Changing an antibody against a THAP-type domain

The starting design is an antibody Fv that sits on surface loops of a THAP-type domain-containing protein from Heteroconchia. All structures and changes in binding described here come from computation, not measurement. Residues are numbered sequentially along each chain.

Target sequence: MINTCWVNGCTNRADDSVKRSFYTIPVVRKFEGEQTKTLSEERRRTWLANINRRDVPSKHSKICSDHFIQGKPADLYNRSHPDWAPTLKLCDISGPLKSKKMKTKETDMEKY

Starting design: VH: QVQLQESGPGLVKPSETLSLTCAVSGYSISSLFLSGWIRQPPGKGLEWIGSIFRSGNTYYNPSLKSRVTISVDTSKNQFSLKLSSVTAADTAVYYCAGNIGDNFSFANWGQGTLVTVSS VL: QSVLTQPPSVSAAPGQKVTISCSGSSSNTGYGFASWYQQLPGTAPKLLIYDSKKRPSGIPDRFSGSKSGTSATLGITGLQTGDEADYYCGTLDNNGRWVFGGGTKLEIK

Here is the predicted structure of the unmutated complex.
Amino acid sequence: MINTCWVNGCTNRADDSVKRSFYTIPVVRKFEGEQTKTLSEERRRTWLANINRRDVPSKHSKICSDHFIQGKPADLYNRSHPDWAPTLKLCDISGPLKSKKMKTKETDMEKY
Amino acid sequence: QVQLQESGPGLVKPSETLSLTCAVSGYSISSLFLSGWIRQPPGKGLEWIGSIFRSGNTYYNPSLKSRVTISVDTSKNQFSLKLSSVTAADTAVYYCAGNIGDNFSFANWGQGTLVTVSS
Amino acid sequence: QSVLTQPPSVSAAPGQKVTISCSGSSSNTGYGFASWYQQLPGTAPKLLIYDSKKRPSGIPDRFSGSKSGTSATLGITGLQTGDEADYYCGTLDNNGRWVFGGGTKLEIK
Repeated sequence: MINTCWVNGCTNRADDSVKRSFYTIPVVRKFEGEQTKTLSEERRRTWLANINRRDVPSKHSKICSDHFIQGKPADLYNRSHPDWAPTLKLCDISGPLKSKKMKTKETDMEKY
Repeated sequence: QVQLQESGPGLVKPSETLSLTCAVSGYSISSLFLSGWIRQPPGKGLEWIGSIFRSGNTYYNPSLKSRVTISVDTSKNQFSLKLSSVTAADTAVYYCAGNIGDNFSFANWGQGTLVTVSS
Repeated sequence: QSVLTQPPSVSAAPGQKVTISCSGSSSNTGYGFASWYQQLPGTAPKLLIYDSKKRPSGIPDRFSGSKSGTSATLGITGLQTGDEADYYCGTLDNNGRWVFGGGTKLEIK
């Protein structure tokens, strides 16, 4: 099976002639202490909010290097690093990228 | 210690292509976190032209984007700038710069080379 | 015009301290860090501060950086005549592209 990028509107594939890396959606790291659990929860939430798809990811869903400034995600504990989450070439067809907020009055919906 | 050195013609005619090379010594260019070009017109401030990251991800100043190409030649340990269709407004000191550390700043700079665009 | 605003000049006497500001907006400074560069007359820029407050090896601790919201500040204490230079701030914009401030000339009496 060929990896394809999970970002809406991205057609990049692992078998393209242009070399790209593909990264899984970060998992919550439940068994490495409370700090790591809390931080990894925030990171997964941030990734999913930025990608802003309607469906949920599988364990095989991947994000290509085009969505990171340096071309790869930063380490978990480098929380302030610009590539802590994907930010580039996301869903910009409908306007500026916005982080998905928790439940709000205007949407009356909550996806997690 | 990493060192950067610009080279290329100091005089370019209007409408032609400005072409510069940055030689990297003391470090492998394939290991640089980022490499970039910055210019400074005489008496004016710094203007970022573009950057290329280790991954190949490349970014250009939107005001120059259609005219600029940055590329890397790992076999020569060099990266380069081409700026097409130059005018007098492109007269500047051109710096190459980069960073071996994992941060988005320009930690290492060449000495700069003046390029004059004159008819 | 630069999206990062710096005062055109600041001045102080030797031994004093000075701060140089760099103001952006949430629409053009989206990654939340700043770096600072010193350019002595006739020379290439040199990195003074990265990641808002960190100093590269060889930069004395009388140079300091801070950031609050979309604004950043370079502080210089114990001013020396050799500090007379142009100072630039820099950061990433919201699209991952670099931007410099317009520069600040520091004059020493």

The heavy chain's CDR-H1 and CDR-H2 loops cover the target's Phe68 to Lys72, CDR-H3 reaches His81 and Pro82, and the light chain meets Ile69, Pro82 and Thr87. Binder residues are marked heavy or light, and the residues they touch are the target's. Each variant is compared with the parent sequence, the best design so far.

Problem: Heavy Arg54 lies near the like-charged Lys72. Light Tyr31 rests against Ile69, Pro82 and Thr87, and hydrogen-bonds to Thr87. With histidine in place of heavy Arg54 and phenylalanine in place of light Tyr31, is the variant predicted to bind more strongly?

Solution: No, much more weakly, and the model cannot place it reliably. Histidine should ease the charge repulsion, but phenylalanine lacks tyrosine's hydrogen-bonding hydroxyl. Either change could be responsible.

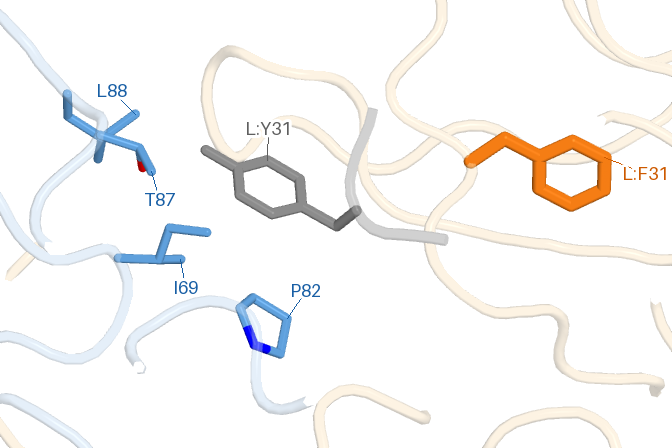
Phenylalanine in place of light Tyr31, overlaid on the parent's pose near Ile69, Pro82 and Thr87, with the old side chain gray, the new one orange and target residues blue. Each close-up shows one of several predicted models, with close polar atoms joined by dashes; the text counts only contacts that most of the models share.

Problem: Heavy Asn57 hydrogen-bonds to the backbone of Phe68 and Ile69, while light Gly30 has no lasting contact. What is the call on serine in place of heavy Asn57 with arginine in place of light Gly30: keep, cut or indifferent?

Solution: Keep; predicted binding improves, and this becomes the parent sequence. The serine only grazes Ile69, Gln70 and Gly71, while the long arginine reaches a hydrogen bond with Thr87's backbone. That bond may help, though the changes are not tested apart.

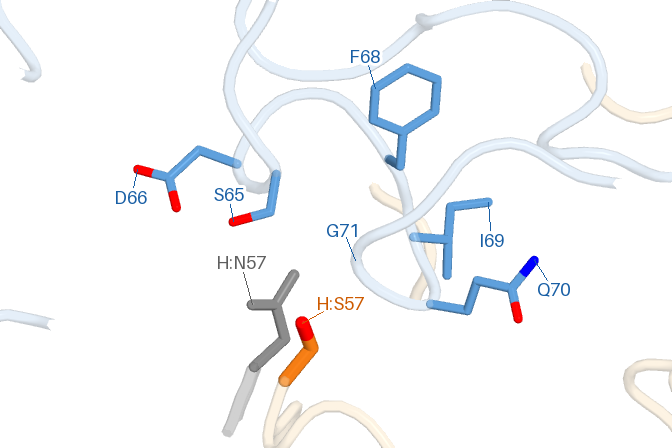
Serine in place of heavy Asn57, near Phe68, Ile69, Gln70 and Gly71.

Problem: Heavy Phe104 lies against Ile69, His81 and Pro82, and light Leu92 also touches Pro82. Is arginine in place of heavy Phe104, with isoleucine in place of light Leu92, likely to harm binding?

Solution: Yes, it is likely very harmful, and no dependable pose emerges. A charged side chain may suit this largely nonpolar patch poorly, though isoleucine's different branching could also matter.

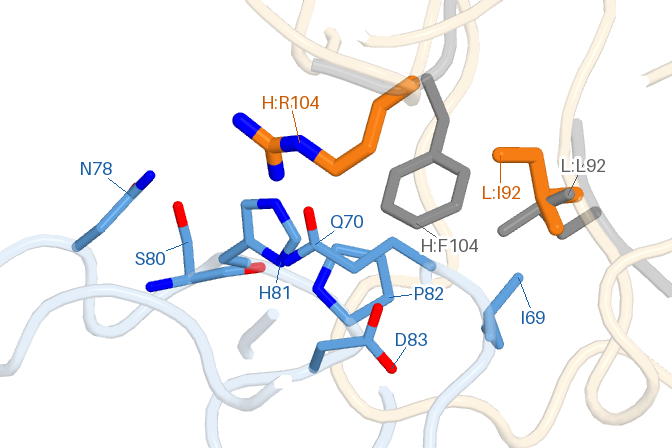
Arginine in place of heavy Phe104 and isoleucine in place of light Leu92, overlaid on the parent's pose near Ile69, His81 and Pro82.

Problem: Light Gly32 makes no consistent target contact. Does valine in place of light Gly32 give a stronger predicted binder?

Solution: No, a far weaker one, with no clear placement. Contacts do not explain this. Glycine may allow a bend or close fit in CDR-L1 that valine cannot match.

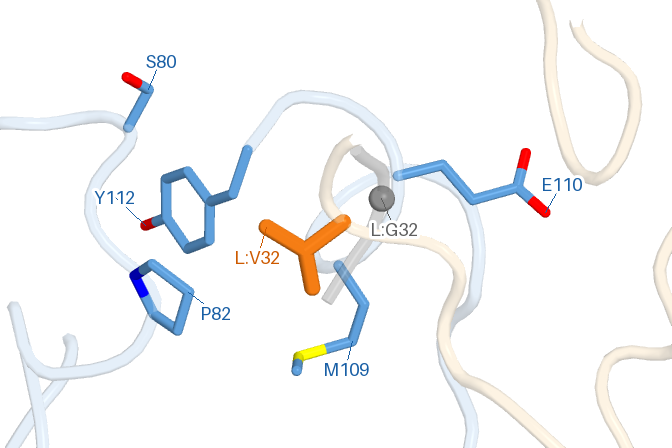
Valine in place of light Gly32, overlaid on the parent's pose near Ser80 and Pro82.

Problem: Heavy Phe53 covers Ile69 and Gln70, and heavy Phe104 meets Ile69, His81 and Pro82. Keep, cut or indifferent on serine in place of heavy Phe53 with leucine in place of heavy Phe104?

Solution: Cut; predicted binding worsens sharply and the pose becomes uncertain. Removing both rings probably strips cover from Ile69, but each one's share is unknown.

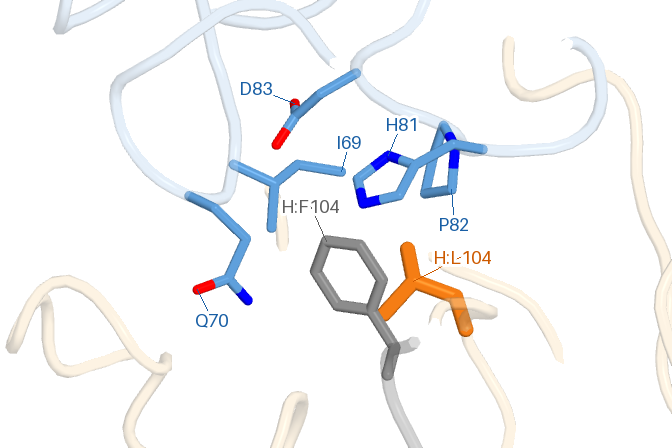
Leucine in place of heavy Phe104, near Ile69, His81 and Pro82.

Problem: Heavy Phe33 leans on Gln70. Is threonine in place of heavy Phe33 likely to be harmful?

Solution: Yes, severely so in the prediction, which settles on no pose. This change stands alone, suggesting that a short side chain cannot replace the ring's broad face against Gln70.

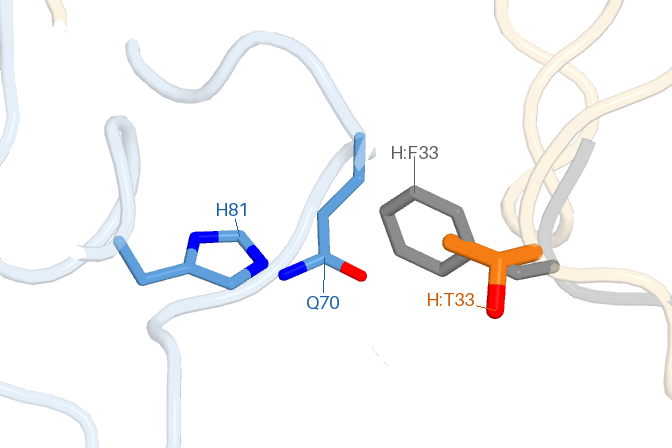
Threonine in place of heavy Phe33, overlaid on the parent's pose near Gln70 and His81.

Problem: Heavy Ser55 hydrogen-bonds to Gln70's backbone, and light Gly32 has no regular contact. Is a variant with glutamine in place of heavy Ser55 and valine in place of light Gly32 expected to bind more strongly?

Solution: No, far more weakly, and its position is unresolved. The valine already has this effect alone, so little can be inferred about the glutamine.

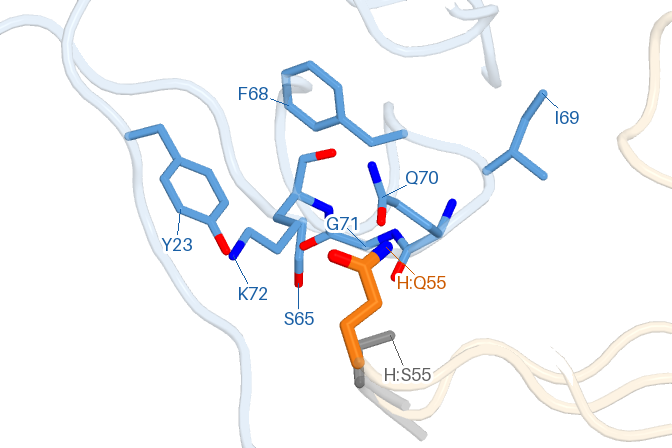
Glutamine in place of heavy Ser55, overlaid on the parent's pose near Gln70, Gly71 and Lys72.

Problem: Heavy Phe53 sits against Ile69 and Gln70. What is the call on tyrosine in place of heavy Phe53?

Solution: Keep; modelled binding improves, and the tyrosine joins the parent sequence. It touches the same residues, so contacts alone do not explain the gain. Plausibly the ring preserves the fit while the hydroxyl suits the polar surroundings of Gln70.

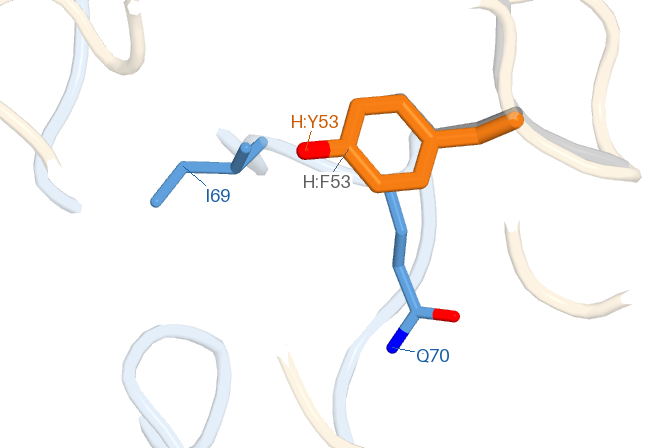
Tyrosine in place of heavy Phe53, beside Ile69 and Gln70.

Problem: Heavy Ser35 has no persistent contact with the target. Is tryptophan in place of heavy Ser35 likely to hurt binding?

Solution: Yes, a large loss is predicted, without a trustworthy pose. This position usually faces the junction of the heavy and light domains, where so bulky a ring may displace the binding loops.

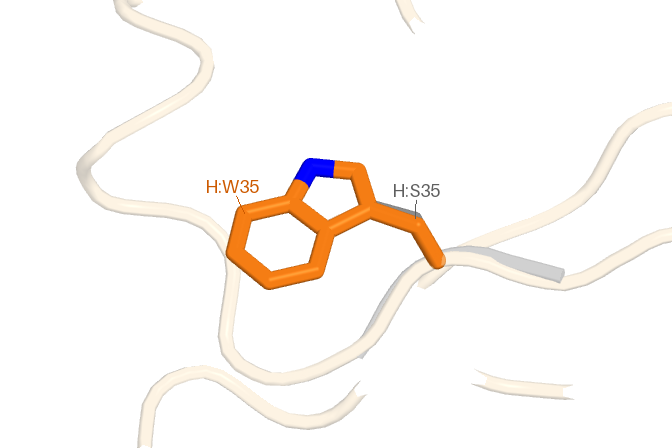
Tryptophan in place of heavy Ser35, overlaid on the parent's pose, with no target residue near enough to draw.

Problem: Heavy Ser55 hydrogen-bonds to Gln70's backbone. Heavy Tyr59 does so to Ile69's backbone and nestles against Ile69 and Leu88. Does arginine in place of both heavy Ser55 and heavy Tyr59 strengthen predicted binding?

Solution: No, it weakens it greatly, leaving the placement unclear. Added positive charge near Lys72 and heavy Arg54 may be repulsive, and losing the tyrosine may uncover Ile69 and Leu88. The two effects cannot be separated.

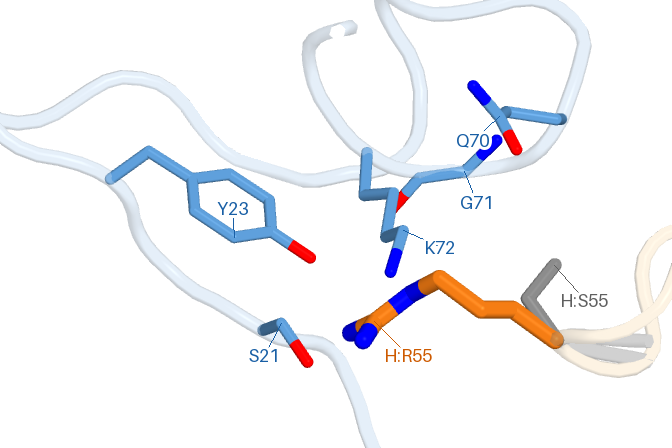
Arginine in place of heavy Ser55, overlaid on the parent's pose near Tyr23, Gln70 and Lys72.

Problem: Heavy Asp102 hydrogen-bonds to His81, while light Arg30 lies along Thr87 and bonds to its backbone. Keep, cut or indifferent on histidine in place of heavy Asp102 with serine in place of light Arg30?

Solution: Cut; computed binding falls steeply, and no convincing pose appears. Histidine may partner His81 less well than a carboxylate does, and serine is probably too short to reach Thr87. Either could contribute.

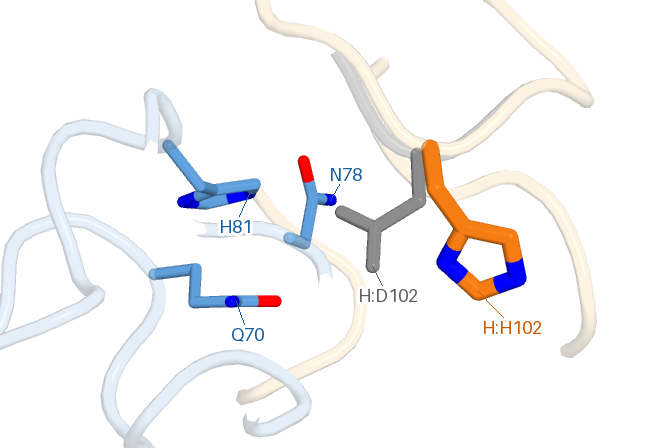
Histidine in place of heavy Asp102, overlaid on the parent's pose near Gln70, Asn78 and His81.

Problem: Heavy Phe33 touches Gln70, and light Phe33 touches Pro82. Is valine in place of heavy Phe33, with isoleucine in place of light Phe33, likely to be harmful?

Solution: Yes, likely very harmful, with no reliable placement. Valine resembles the threonine tried at heavy position 33, so the heavy change may be enough to explain this.

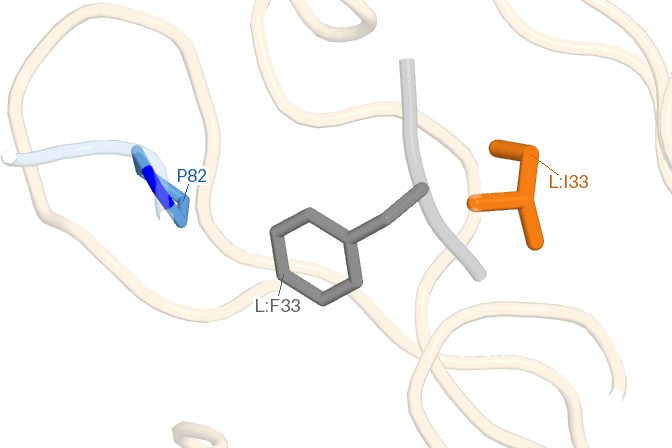
Isoleucine in place of light Phe33, overlaid on the parent's pose beside Pro82.

Problem: Light Phe33 rests on Pro82, and light Asn95 just brushes Leu88. With valine in place of light Phe33 and serine in place of light Asn95, is stronger binding predicted?

Solution: No, much weaker. The valine only skims Ser80 and Pro82, and the serine still brushes Leu88. Looser contact with Pro82 may matter, but so might a role for the asparagine in shaping CDR-L3.

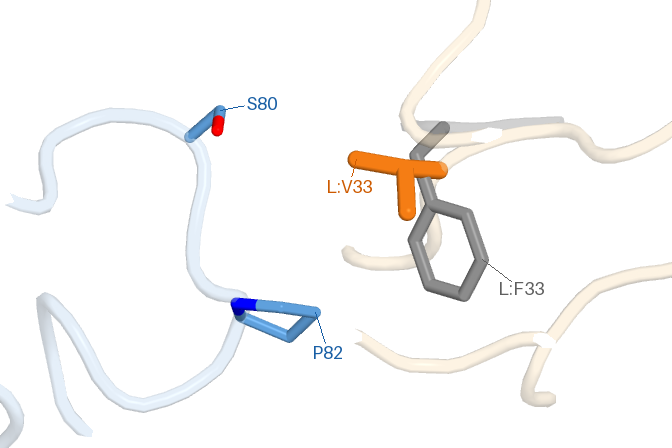
Valine in place of light Phe33, near Ser80 and Pro82, with the parent overlaid on the new pose.

Problem: Heavy Phe104 spans Ile69, His81 and Pro82, and light Phe33 also meets Pro82. What is the call on leucine in place of heavy Phe104 with alanine in place of light Phe33?

Solution: Cut; predicted binding worsens greatly. The leucine holds only Pro82, the alanine loses steady contact, and the pose shifts. Heavy Phe33 gains Pro82, heavy Ser55 presses on Gln70, heavy Ser57 bonds to Ile69's backbone and heavy Arg54 leaves Lys72, but heavy Tyr59 loses its nonpolar contact with Ile69 and Leu88. Shrinking both rings probably leaves too little to seat the target.

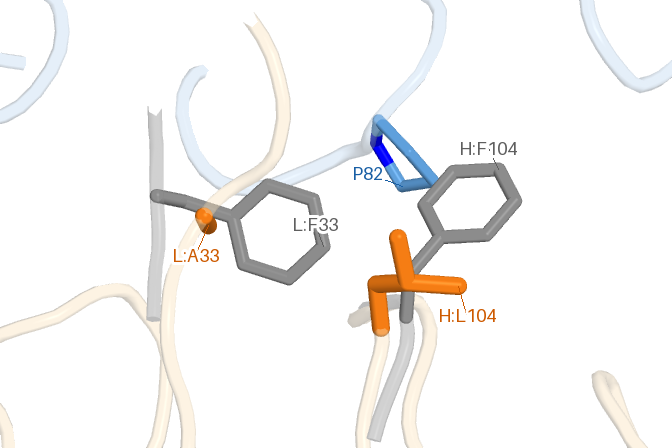
Leucine in place of heavy Phe104 and alanine in place of light Phe33, near Pro82, with the parent overlaid on the new pose.

Problem: Heavy Ser55 hydrogen-bonds to Gln70's backbone, and light Phe33 contacts Pro82. Is glutamine in place of heavy Ser55, with valine in place of light Phe33, likely to harm binding?

Solution: No, it is likely beneficial, and both changes enter the parent sequence. The glutamine lies against Lys72, perhaps because it adds reach without charge, and the valine now sits against Pro82. Each appeared earlier in a poor variant, so a change's value cannot be read from one pairing.

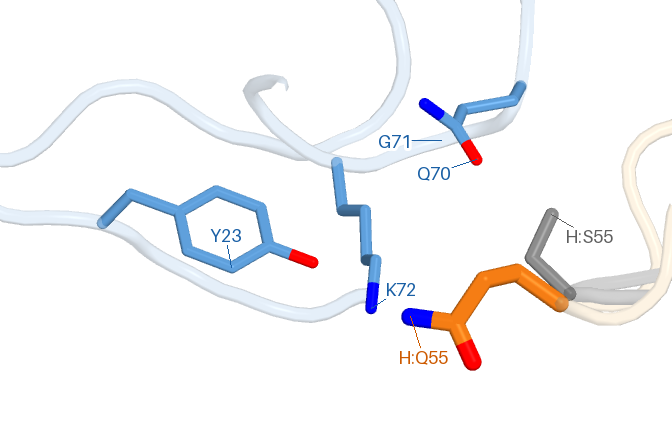
Glutamine in place of heavy Ser55, near Tyr23, Gln70 and Lys72.

Problem: Heavy Asp102 hydrogen-bonds to His81. Light Tyr31 touches Ile69 and Pro82 and hydrogen-bonds to Thr87. Does serine in place of heavy Asp102, with leucine in place of light Tyr31, give a stronger predicted binder?

Solution: No, a far weaker one, whose pose is undetermined. Both hydrogen bonds are probably lost, along with the ring's broad contact, so neither change can be singled out.

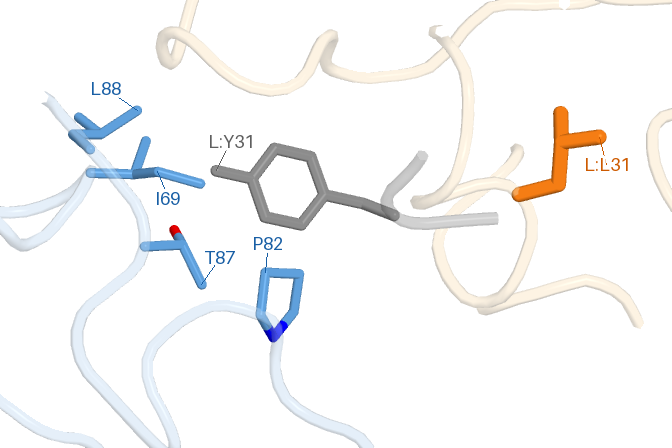
Leucine in place of light Tyr31, overlaid on the parent's pose near Ile69, Pro82 and Thr87.

Problem: Light Leu92 sits against Pro82. Keep, cut or indifferent on phenylalanine in place of light Leu92?

Solution: Cut; predicted binding drops sharply. The ring reaches Ile69 as well as Pro82, and light Asn94 gains a backbone-to-backbone hydrogen bond with Lys89. However, light Tyr31 loses its contact with Ile69 and its bond to Thr87, suggesting that the new ring crowds out a more useful neighbor.

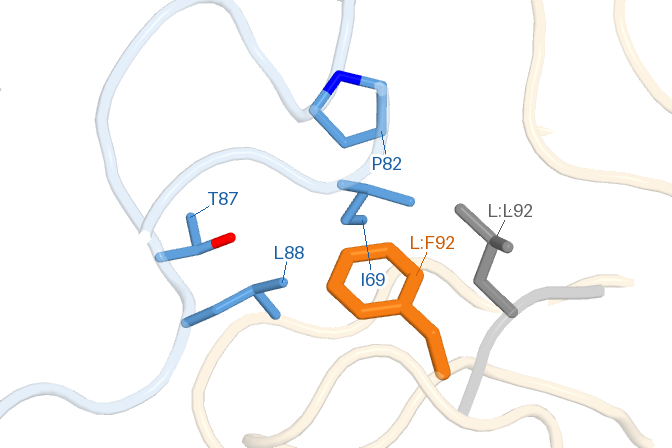
Phenylalanine in place of light Leu92, near Ile69, Pro82 and Thr87.

The best design overall carries heavy Tyr53, Gln55 and Ser57 with light Arg30 and Val33. It is predicted to bind far better than the starting design, with moderate confidence in the modelled interface.

Final design: VH: QVQLQESGPGLVKPSETLSLTCAVSGYSISSLFLSGWIRQPPGKGLEWIGSIYRQGSTYYNPSLKSRVTISVDTSKNQFSLKLSSVTAADTAVYYCAGNIGDNFSFANWGQGTLVTVSS VL: QSVLTQPPSVSAAPGQKVTISCSGSSSNTRYGVASWYQQLPGTAPKLLIYDSKKRPSGIPDRFSGSKSGTSATLGITGLQTGDEADYYCGTLDNNGRWVFGGGTKLEIK

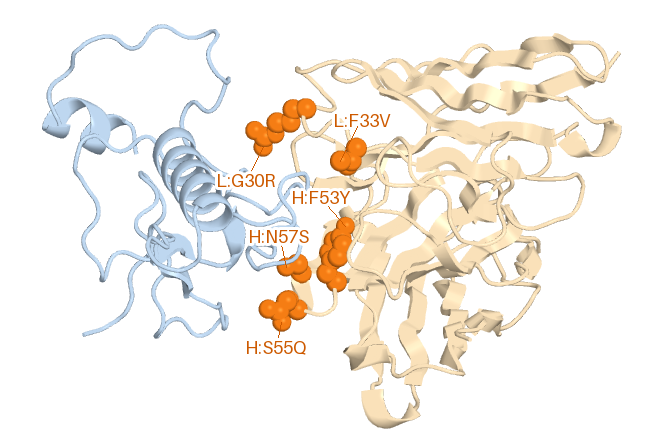
The final complex, with the target pale blue, the binder pale orange and side chains that differ from the start as orange spheres.

The predictions favor a binder that surrounds the target's Ile69, Gln70 and Pro82 with aromatic rings at heavy 33, 53, 59 and 104 and light 31. Single changes support phenylalanine at heavy 33 and tyrosine at heavy 53; evidence for the other rings comes from paired changes and contacts. Beside Pro82, leucine at light 92 fits, and valine at light 33 can serve in the right company.

Around this core, the favored design offers hydrogen bonds: heavy Asp102 to His81, heavy Tyr59 to Ile69's backbone, heavy Ser57 to Gln70's backbone, and light Arg30 and Tyr31 to Thr87. Neutral glutamine at heavy 55 meets Lys72. The predictions argue against shrinking the central rings and against adding bulk at light Gly32, heavy Ser35 or light Leu92. With less certainty, they also discourage more positive charge near Lys72 or on the nonpolar patch.